Designing a nanobody against Mycoplasmoides dUTP diphosphatase

A serine in a loop of Mycoplasmoides dUTP diphosphatase meets the starting nanobody backbone to backbone, beside a helical surface bearing leucine and isoleucine side chains. All structures and outcomes here are computed, from models assessed where the proteins meet, and none is measured.

Target sequence: MSKIITWDLSPLLIEQSKLDLYIHTKKNTNYQITWHQRLVALFVELNELANETKCFKYWSNNKKIDLTKVLEEYIDSLHFCLSLILYYQLPSQISFQLVEKLDDSQLSEKFLELNLSLQKTTCATTFNSWLQKFLELSYQLGFDQKKVFDKYYEKCQINFSRQDNNY

Starting nanobody: EVQLVESGGGLVQPGGSLRLSCAASDYISNVISMGWYRQAPGKGREFVAAILGTGTTLYADSVKGRFTISRDNSKNTVYLQMNSLRAEDTAVYYCAASVLNGTYRQYWGQGTQVTVSS

Structure prediction before any mutation:
Amino acid sequence: MSKIITWDLSPLLIEQSKLDLYIHTKKNTNYQITWHQRLVALFVELNELANETKCFKYWSNNKKIDLTKVLEEYIDSLHFCLSLILYYQLPSQISFQLVEKLDDSQLSEKFLELNLSLQKTTCATTFNSWLQKFLELSYQLGFDQKKVFDKYYEKCQINFSRQDNNY
Amino acid sequence: EVQLVESGGGLVQPGGSLRLSCAASDYISNVISMGWYRQAPGKGREFVAAILGTGTTLYADSVKGRFTISRDNSKNTVYLQMNSLRAEDTAVYYCAASVLNGTYRQYWGQGTQVTVSS
Repeated sequence: MSKIITWDLSPLLIEQSKLDLYIHTKKNTNYQITWHQRLVALFVELNELANETKCFKYWSNNKKIDLTKVLEEYIDSLHFCLSLILYYQLPSQISFQLVEKLDDSQLSEKFLELNLSLQKTTCATTFNSWLQKFLELSYQLGFDQKKVFDKYYEKCQINFSRQDNNY
Repeated sequence: EVQLVESGGGLVQPGGSLRLSCAASDYISNVISMGWYRQAPGKGREFVAAILGTGTTLYADSVKGRFTISRDNSKNTVYLQMNSLRAEDTAVYYCAASVLNGTYRQYWGQGTQVTVSS
């Protein structure tokens, strides 16, 4: 049966805001100047995620899926999602449908849908609707809230370290 | 709603010093950062300095070494000590606070004028 679940993104948004301020300070920029670059980055990371799932490779007989890399790419997309939540000032709690893991054909269709609908996000409301579908993707890939949050914190510490070294 | 009140602006000669203060009208919980931005005539608002909830400080390159941000934890007040002031520092200085309480919000003060002129 269809079930609604709610994630409280507050702890992630706090960390993302600190990272964004750190980067904005180092690069002398802000959300208003960079929103389109963030959106392009989200498109890029979303499709790097699709690449790691290998869902579109219908010609391959034995796909070797590295779930650690898939999760890493999901988190890279999530970083830009969280930045856009901050930019749009969206609520920290978000509800979406609990969904089952998808097979390759269903995942391929999901990535097409996400790409097309992301292109149509023009405001907070349309981005929030897209974001719900992106969070559904976590479960469709087989990742629960704990896995996503734990991996986010790990990646966030790496990103702070890179900024300290002027990357 | 949070209200931020700046004070300490004024007219100084080049090489002089000013200390800006920013006080929240009410206690602020869930503050991620507080800081200062400035806007010179005909220019956009630019970042000056910030202090994070952890105490970490960040500075724009143009003010690094001359400005110091600090915080009074007991009063939710942030200070900007501005030394070795230059004409290019002339601007309206705005206090800002980033808060997450159900929704991410950035609050702004009304601004205080700093003028560096001989």

Numbering runs sequentially along each chain, without an antibody scheme. That serine is the target's Ser92, and its partner is Gly102 in the binder's CDR3 loop. Each candidate is compared with the parent, the best design so far.

1. What does p.Tyr104Leu do in CDR3? Prediction: affinity falls sharply. The binder's Tyr104 packs against the target's Leu86, and with leucine there is no reliable model of the complex. Leucine is also hydrophobic, so the missing aromatic ring may be what matters.

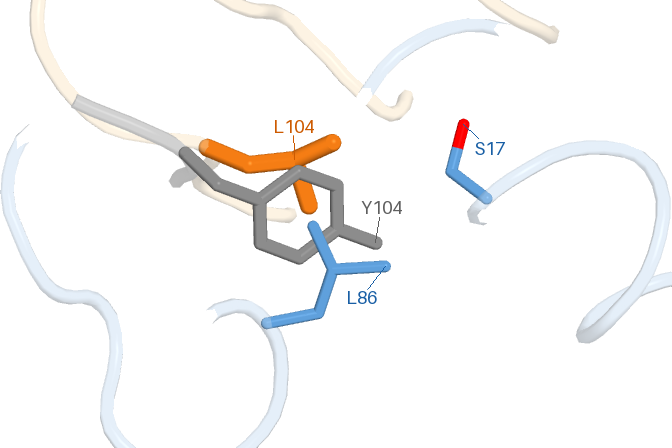
The p.Tyr104Leu edit near target Ser17 and Leu86, with the old side chain gray, the new one orange and target residues blue. Only one of the repeated predictions is pictured each time, with dashes for its possible hydrogen bonds; the text follows the consensus of the predictions, so the two can differ.

2. How does p.Leu52Pro+p.Tyr104Lys compare? Prediction: it ranks far lower, with no dependable binding pose. The binder's Leu52, in CDR2, only grazes the target's Leu21. Proline restricts that loop, while lysine replaces the ring beside target Leu86 with a charged chain. Either could be responsible.

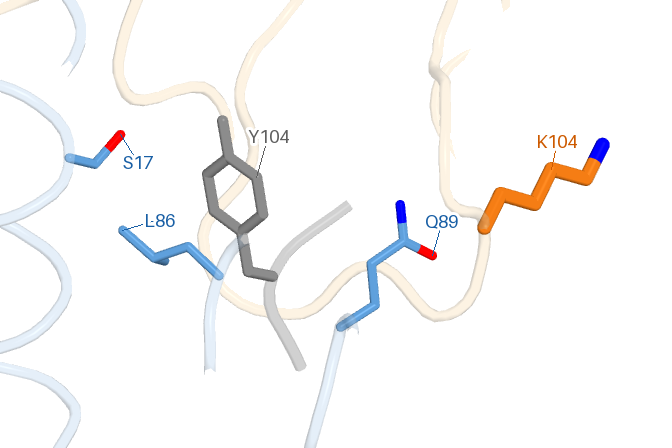
The p.Tyr104Lys edit, laid onto the parent's pose, near target Ser17, Leu86 and Gln89.

3. What follows from p.Ala50Ile in CDR2? Prediction: a large fall in affinity. The binder's alanine lightly touches the target's Leu21, and the isoleucine version finds no convincing pose. There may be too little room for a branched side chain.

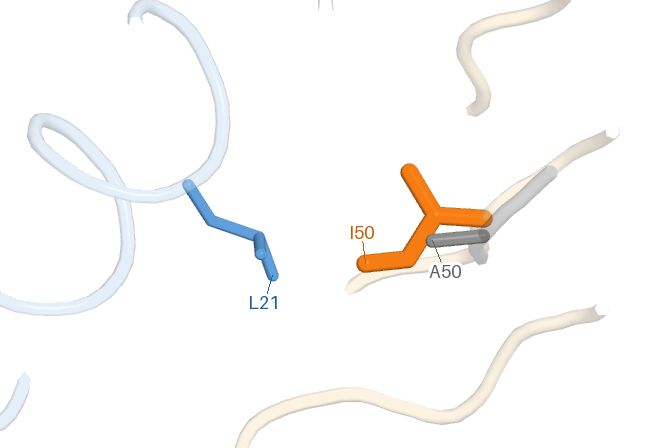
The p.Ala50Ile edit beside target Leu21.

4. Where does p.Gly102Asp+p.Thr103Pro rank? Prediction: far below the parent. The binder's Gly102 hydrogen-bonds to target Ser92, and its Thr103 rests on target Gln89. Together the edits add charge and stiffen CDR3, which may explain why the pose becomes uncertain.

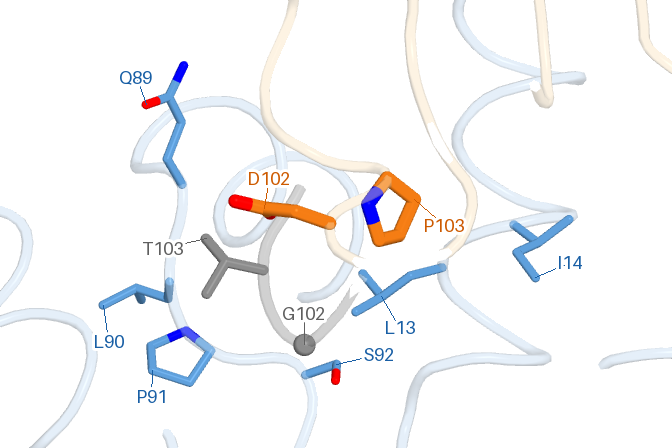
The p.Gly102Asp+p.Thr103Pro edits, laid onto the parent's pose, near target Leu13, Ile14 and Gln89 through Ser92.

5. And p.Leu100His+p.Thr103Ile, also in CDR3? Prediction: affinity drops steeply, and the binder cannot be placed reliably. Its Leu100 normally packs against the target's Ser10 and Ile14, where polar histidine may fit poorly. Isoleucine also adds bulk beside target Gln89, so the cause stays open.

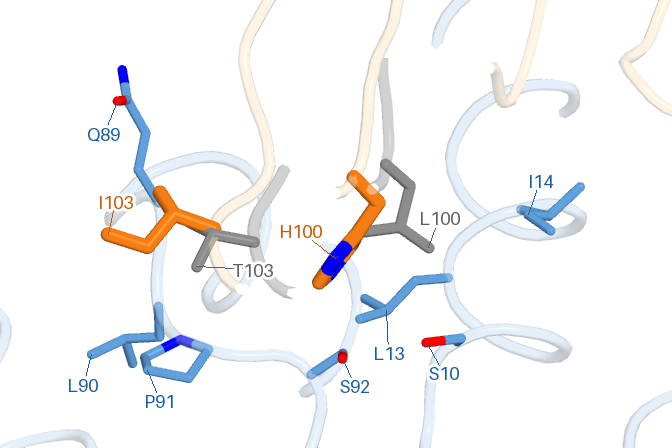
The p.Leu100His+p.Thr103Ile edits near target Ser10, Leu13, Ile14 and Gln89 through Ser92.

6. What happens with p.Gly102Pro? Prediction: the candidate ranks lower. No trustworthy pose replaces the parent's backbone pairing with target Ser92. Proline has no amide hydrogen to donate and, perhaps more importantly, lacks glycine's conformational freedom.

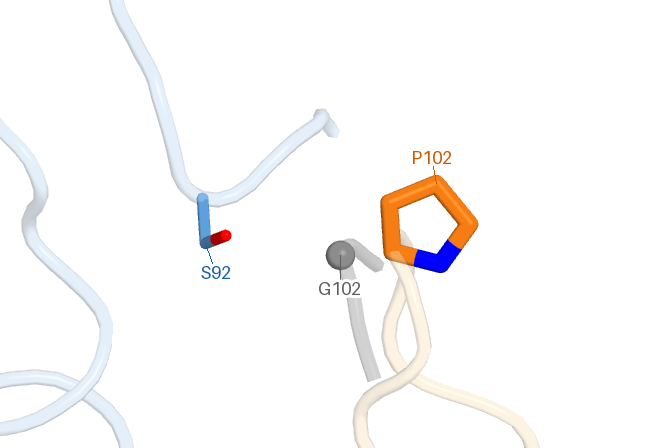
The p.Gly102Pro edit beside target Ser92.

7. What about p.Thr56Arg+p.Thr103Val? Prediction: affinity rises sharply, and this becomes the parent. In CDR2, Thr56 has no consistent contact, whereas the longer, positive arginine packs on the target's Tyr22 and forms a salt bridge with its Asp164. The binder's Val103 keeps threonine's packing on target Gln89, and its Ile32 gains contact with target Lys18. The salt bridge is a plausible contributor, but neither edit is tested alone.

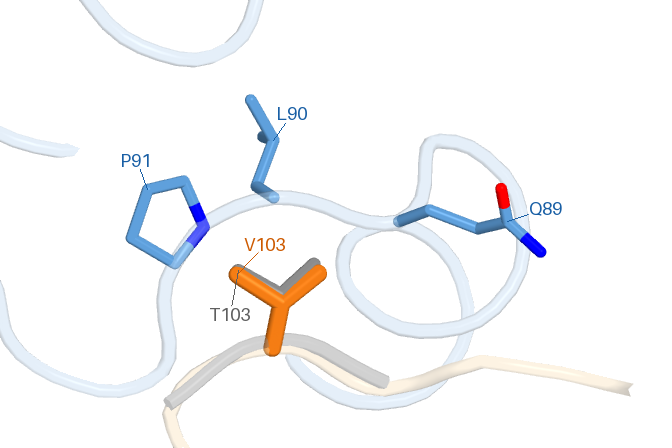
The p.Thr103Val edit near target Gln89, Leu90 and Pro91.

8. How does p.Gln106Glu fare in CDR3? Prediction: it ranks higher and is carried forward. Glutamine brushes the target's Gln89, while the similarly sized but negative glutamate brushes both that residue and target Tyr31. Such faint contacts do not explain the gain.

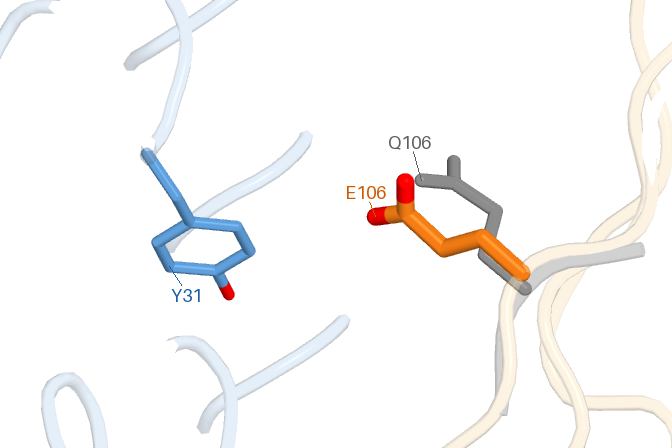
The p.Gln106Glu edit beside target Tyr31.

9. What comes of p.Ile32Val+p.Gly102Asp? Prediction: affinity falls a long way. In CDR1, Ile32 packs on the target's Ile14, Ser17 and Lys18, which the shorter valine hardly reaches. The binder's Asp102 keeps the hydrogen bonding to target Ser92, and its Phe47, Arg56 and Leu100 gain packing on target Leu21, Phe160 and Leu13, respectively. Looser CDR1 packing, the loss of glycine or both may outweigh those gains.

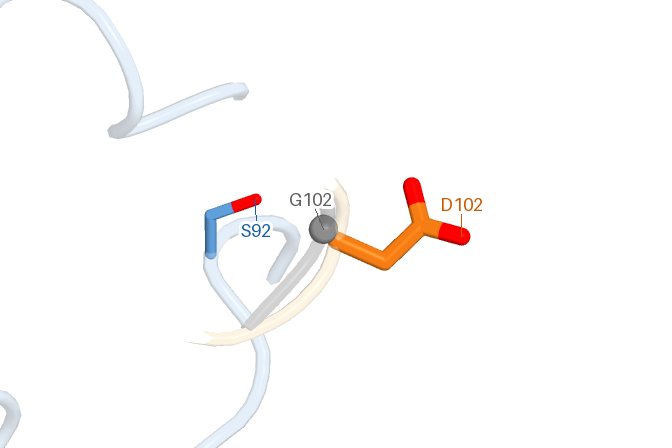
The p.Gly102Asp edit beside target Ser92.

10. Where does p.Arg56Tyr+p.Leu58Val leave CDR2? Prediction: the candidate ranks much lower. Arg56, only just touching target Asp164 in this parent's model, gives way to a neutral tyrosine lying against target Gln163. Leu58 packs on target Leu21 and Tyr22, but valine merely skims target Thr25. Lost charge and lost hydrophobic cover could each contribute.

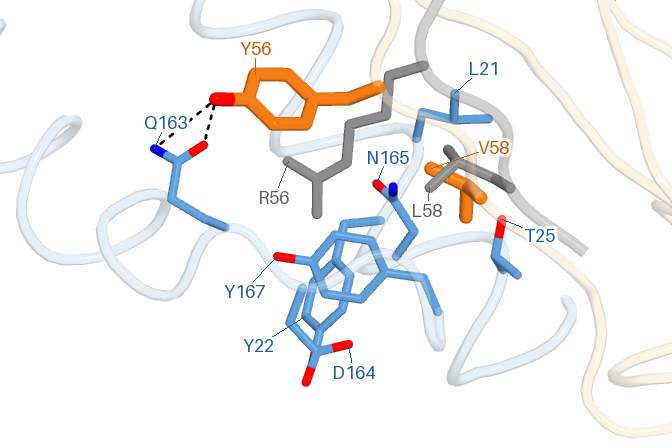
The p.Arg56Tyr+p.Leu58Val edits near target Leu21, Tyr22, Thr25, Gln163, Asp164, Asn165 and Tyr167.

11. What is the effect of p.Gly102Ser? Prediction: affinity falls. Hydrogen bonding to the target's Ser92 persists, so the contacts do not account for the loss. The loop may prefer a backbone shape that glycine adopts most easily.

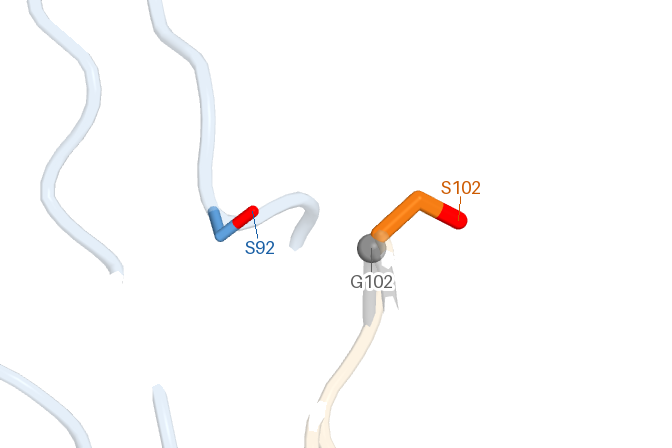
The p.Gly102Ser edit beside target Ser92.

12. Does p.Leu100Phe change the ranking? Prediction: it stays about level, and the parent is kept. The larger ring retains target Ser10 and Ile14 and also reaches target Leu13, Leu86 and Ser92. The binder's Tyr104 gains packing on target Ser17 and Tyr31, plus a backbone hydrogen bond to target Gln89. However, binder Ile32 loses target Ser17, and binder Leu58 loses target Leu21, so gains and losses may cancel.

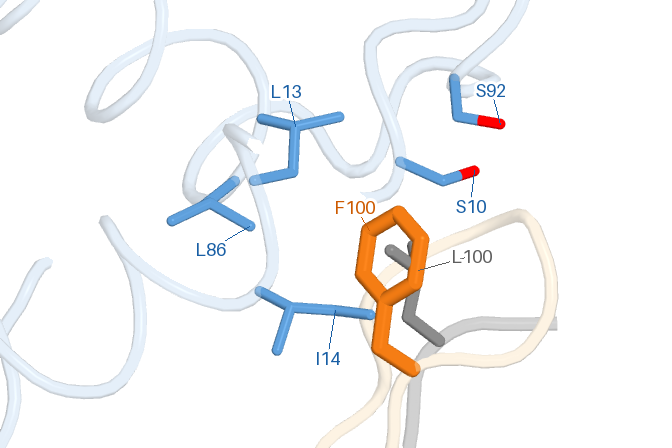
The p.Leu100Phe edit among target Ser10, Leu13, Ile14, Leu86 and Ser92.

13. How does p.Gly102Arg rank? Prediction: lower than the parent. The backbone still hydrogen-bonds to target Ser92, as it does with serine and aspartate. Since such different side chains all accompany a loss, giving up glycine's flexibility is a likelier cause than any particular charge.

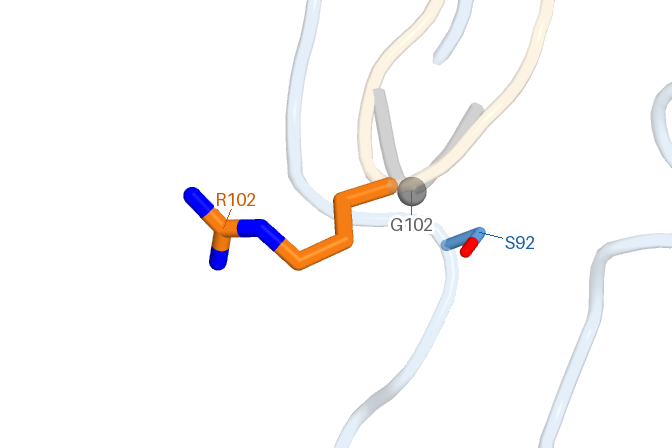
The p.Gly102Arg edit beside target Ser92.

14. What does p.Leu52Val do in CDR2? Prediction: affinity rises, making this the new parent. Leucine's glancing contact with the target's Leu21 gives way to valine packing on the target's Lys18. The compact side chain may sit better against the hydrocarbon part of that lysine.

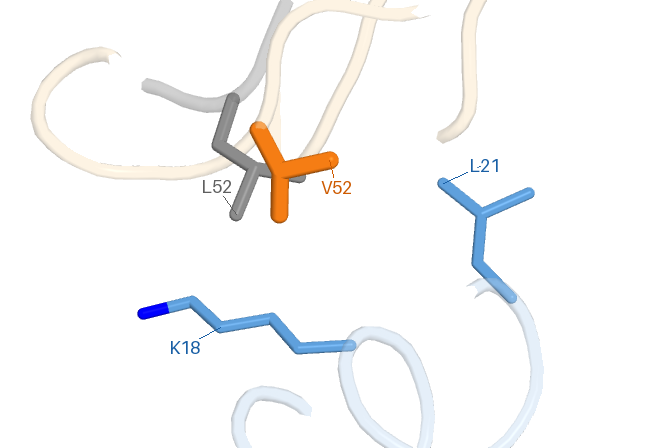
The p.Leu52Val edit near target Lys18 and Leu21.

15. And p.Tyr104Ser? Prediction: it ranks far lower. In this parent, Tyr104 packs on target Leu86 and hydrogen-bonds through its backbone to target Gln89; with serine, no credible pose emerges. Serine has a hydroxyl but no ring, again suggesting that the broad aromatic surface matters.

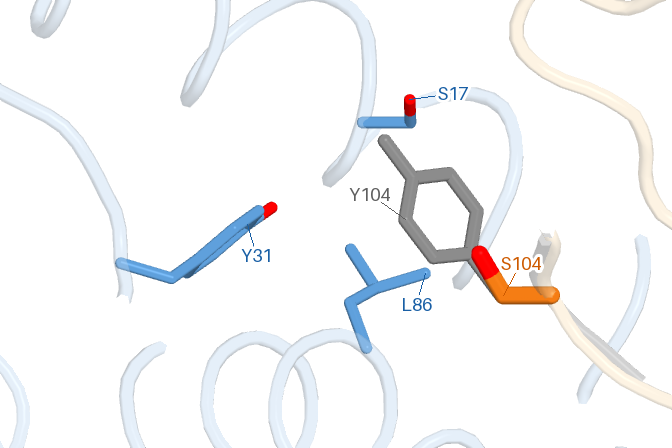
The p.Tyr104Ser edit near target Ser17, Tyr31 and Leu86.

16. What follows from p.Arg105Lys in CDR3? Prediction: affinity is essentially unchanged, and the parent stays. Both side chains are positive and only graze the target's Gln89, so the swap probably alters little at the interface.

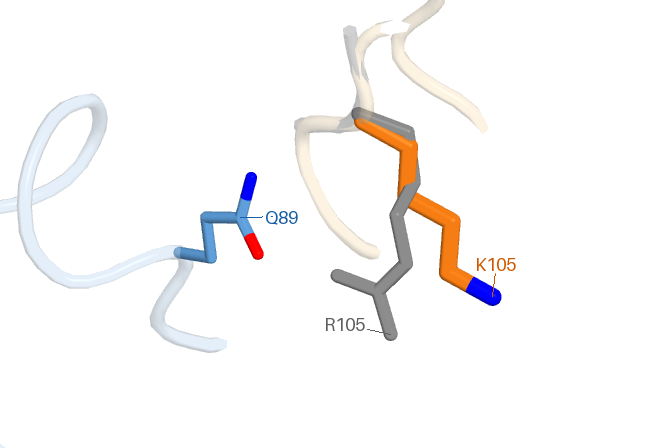
The p.Arg105Lys edit beside target Gln89.

17. How does p.Val103Gln+p.Arg105His compare? Prediction: affinity falls. The binder's Gln103 trades valine's packing on target Gln89 for a hydrogen bond to that residue's backbone, while His105 loses arginine's faint contact with it. The new bond may not repay the lost packing, though the two edits cannot be separated.

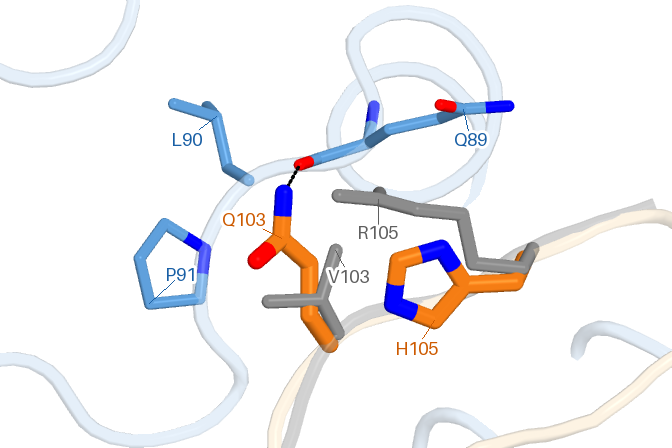
The p.Val103Gln+p.Arg105His edits near target Gln89, Leu90 and Pro91.

The best design overall is candidate 14, carrying p.Leu52Val+p.Thr56Arg+p.Thr103Val+p.Gln106Glu. Its predicted affinity is far above that of the starting nanobody, and its interface is modelled with confidence.

Final nanobody: EVQLVESGGGLVQPGGSLRLSCAASDYISNVISMGWYRQAPGKGREFVAAIVGTGRTLYADSVKGRFTISRDNSKNTVYLQMNSLRAEDTAVYYCAASVLNGVYREYWGQGTQVTVSS

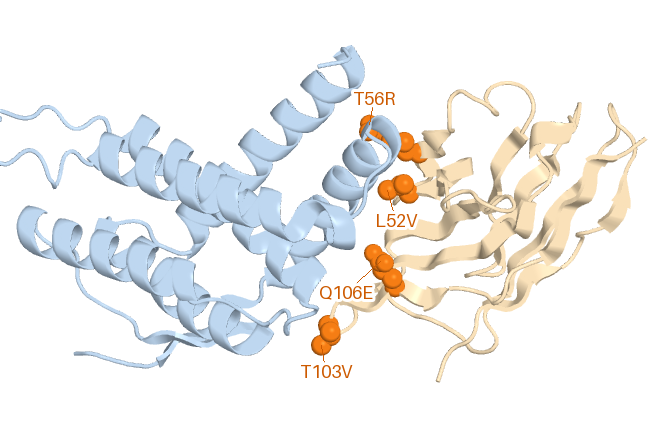
The whole final complex, with the target pale blue, the binder pale orange and side chains that differ from the start as orange spheres.

What, then, does this target want? In the binder's CDR3, the predictions favor Gly102 pairing with target Ser92 and the Tyr104 ring against target Leu86. They also favor a hydrophobic residue at 100, leucine or phenylalanine, over target Ser10 and Ile14. Val103 rests on target Gln89, Glu106 is preferred for unclear reasons, and position 105 accepts arginine or lysine.

Along the target's helices, the favored design uses nonpolar side chains: binder Ile32 on target Ile14, Ser17 and Lys18; Val52 on target Lys18; Leu58 on target Leu21 and Tyr22; and framework Phe47 on target Thr25. The binder's Arg56 supplies a positive charge for target Asp164. Support for positions 32, 56, 58 and 103 comes only from paired edits, and Phe47 is never varied.

The predictions argue against replacing the binder's Gly102, removing the ring at 104 or crowding position 50 with isoleucine, and they suggest caution in shortening Ile32 or Leu58. They favor added contacts where the existing packing is preserved.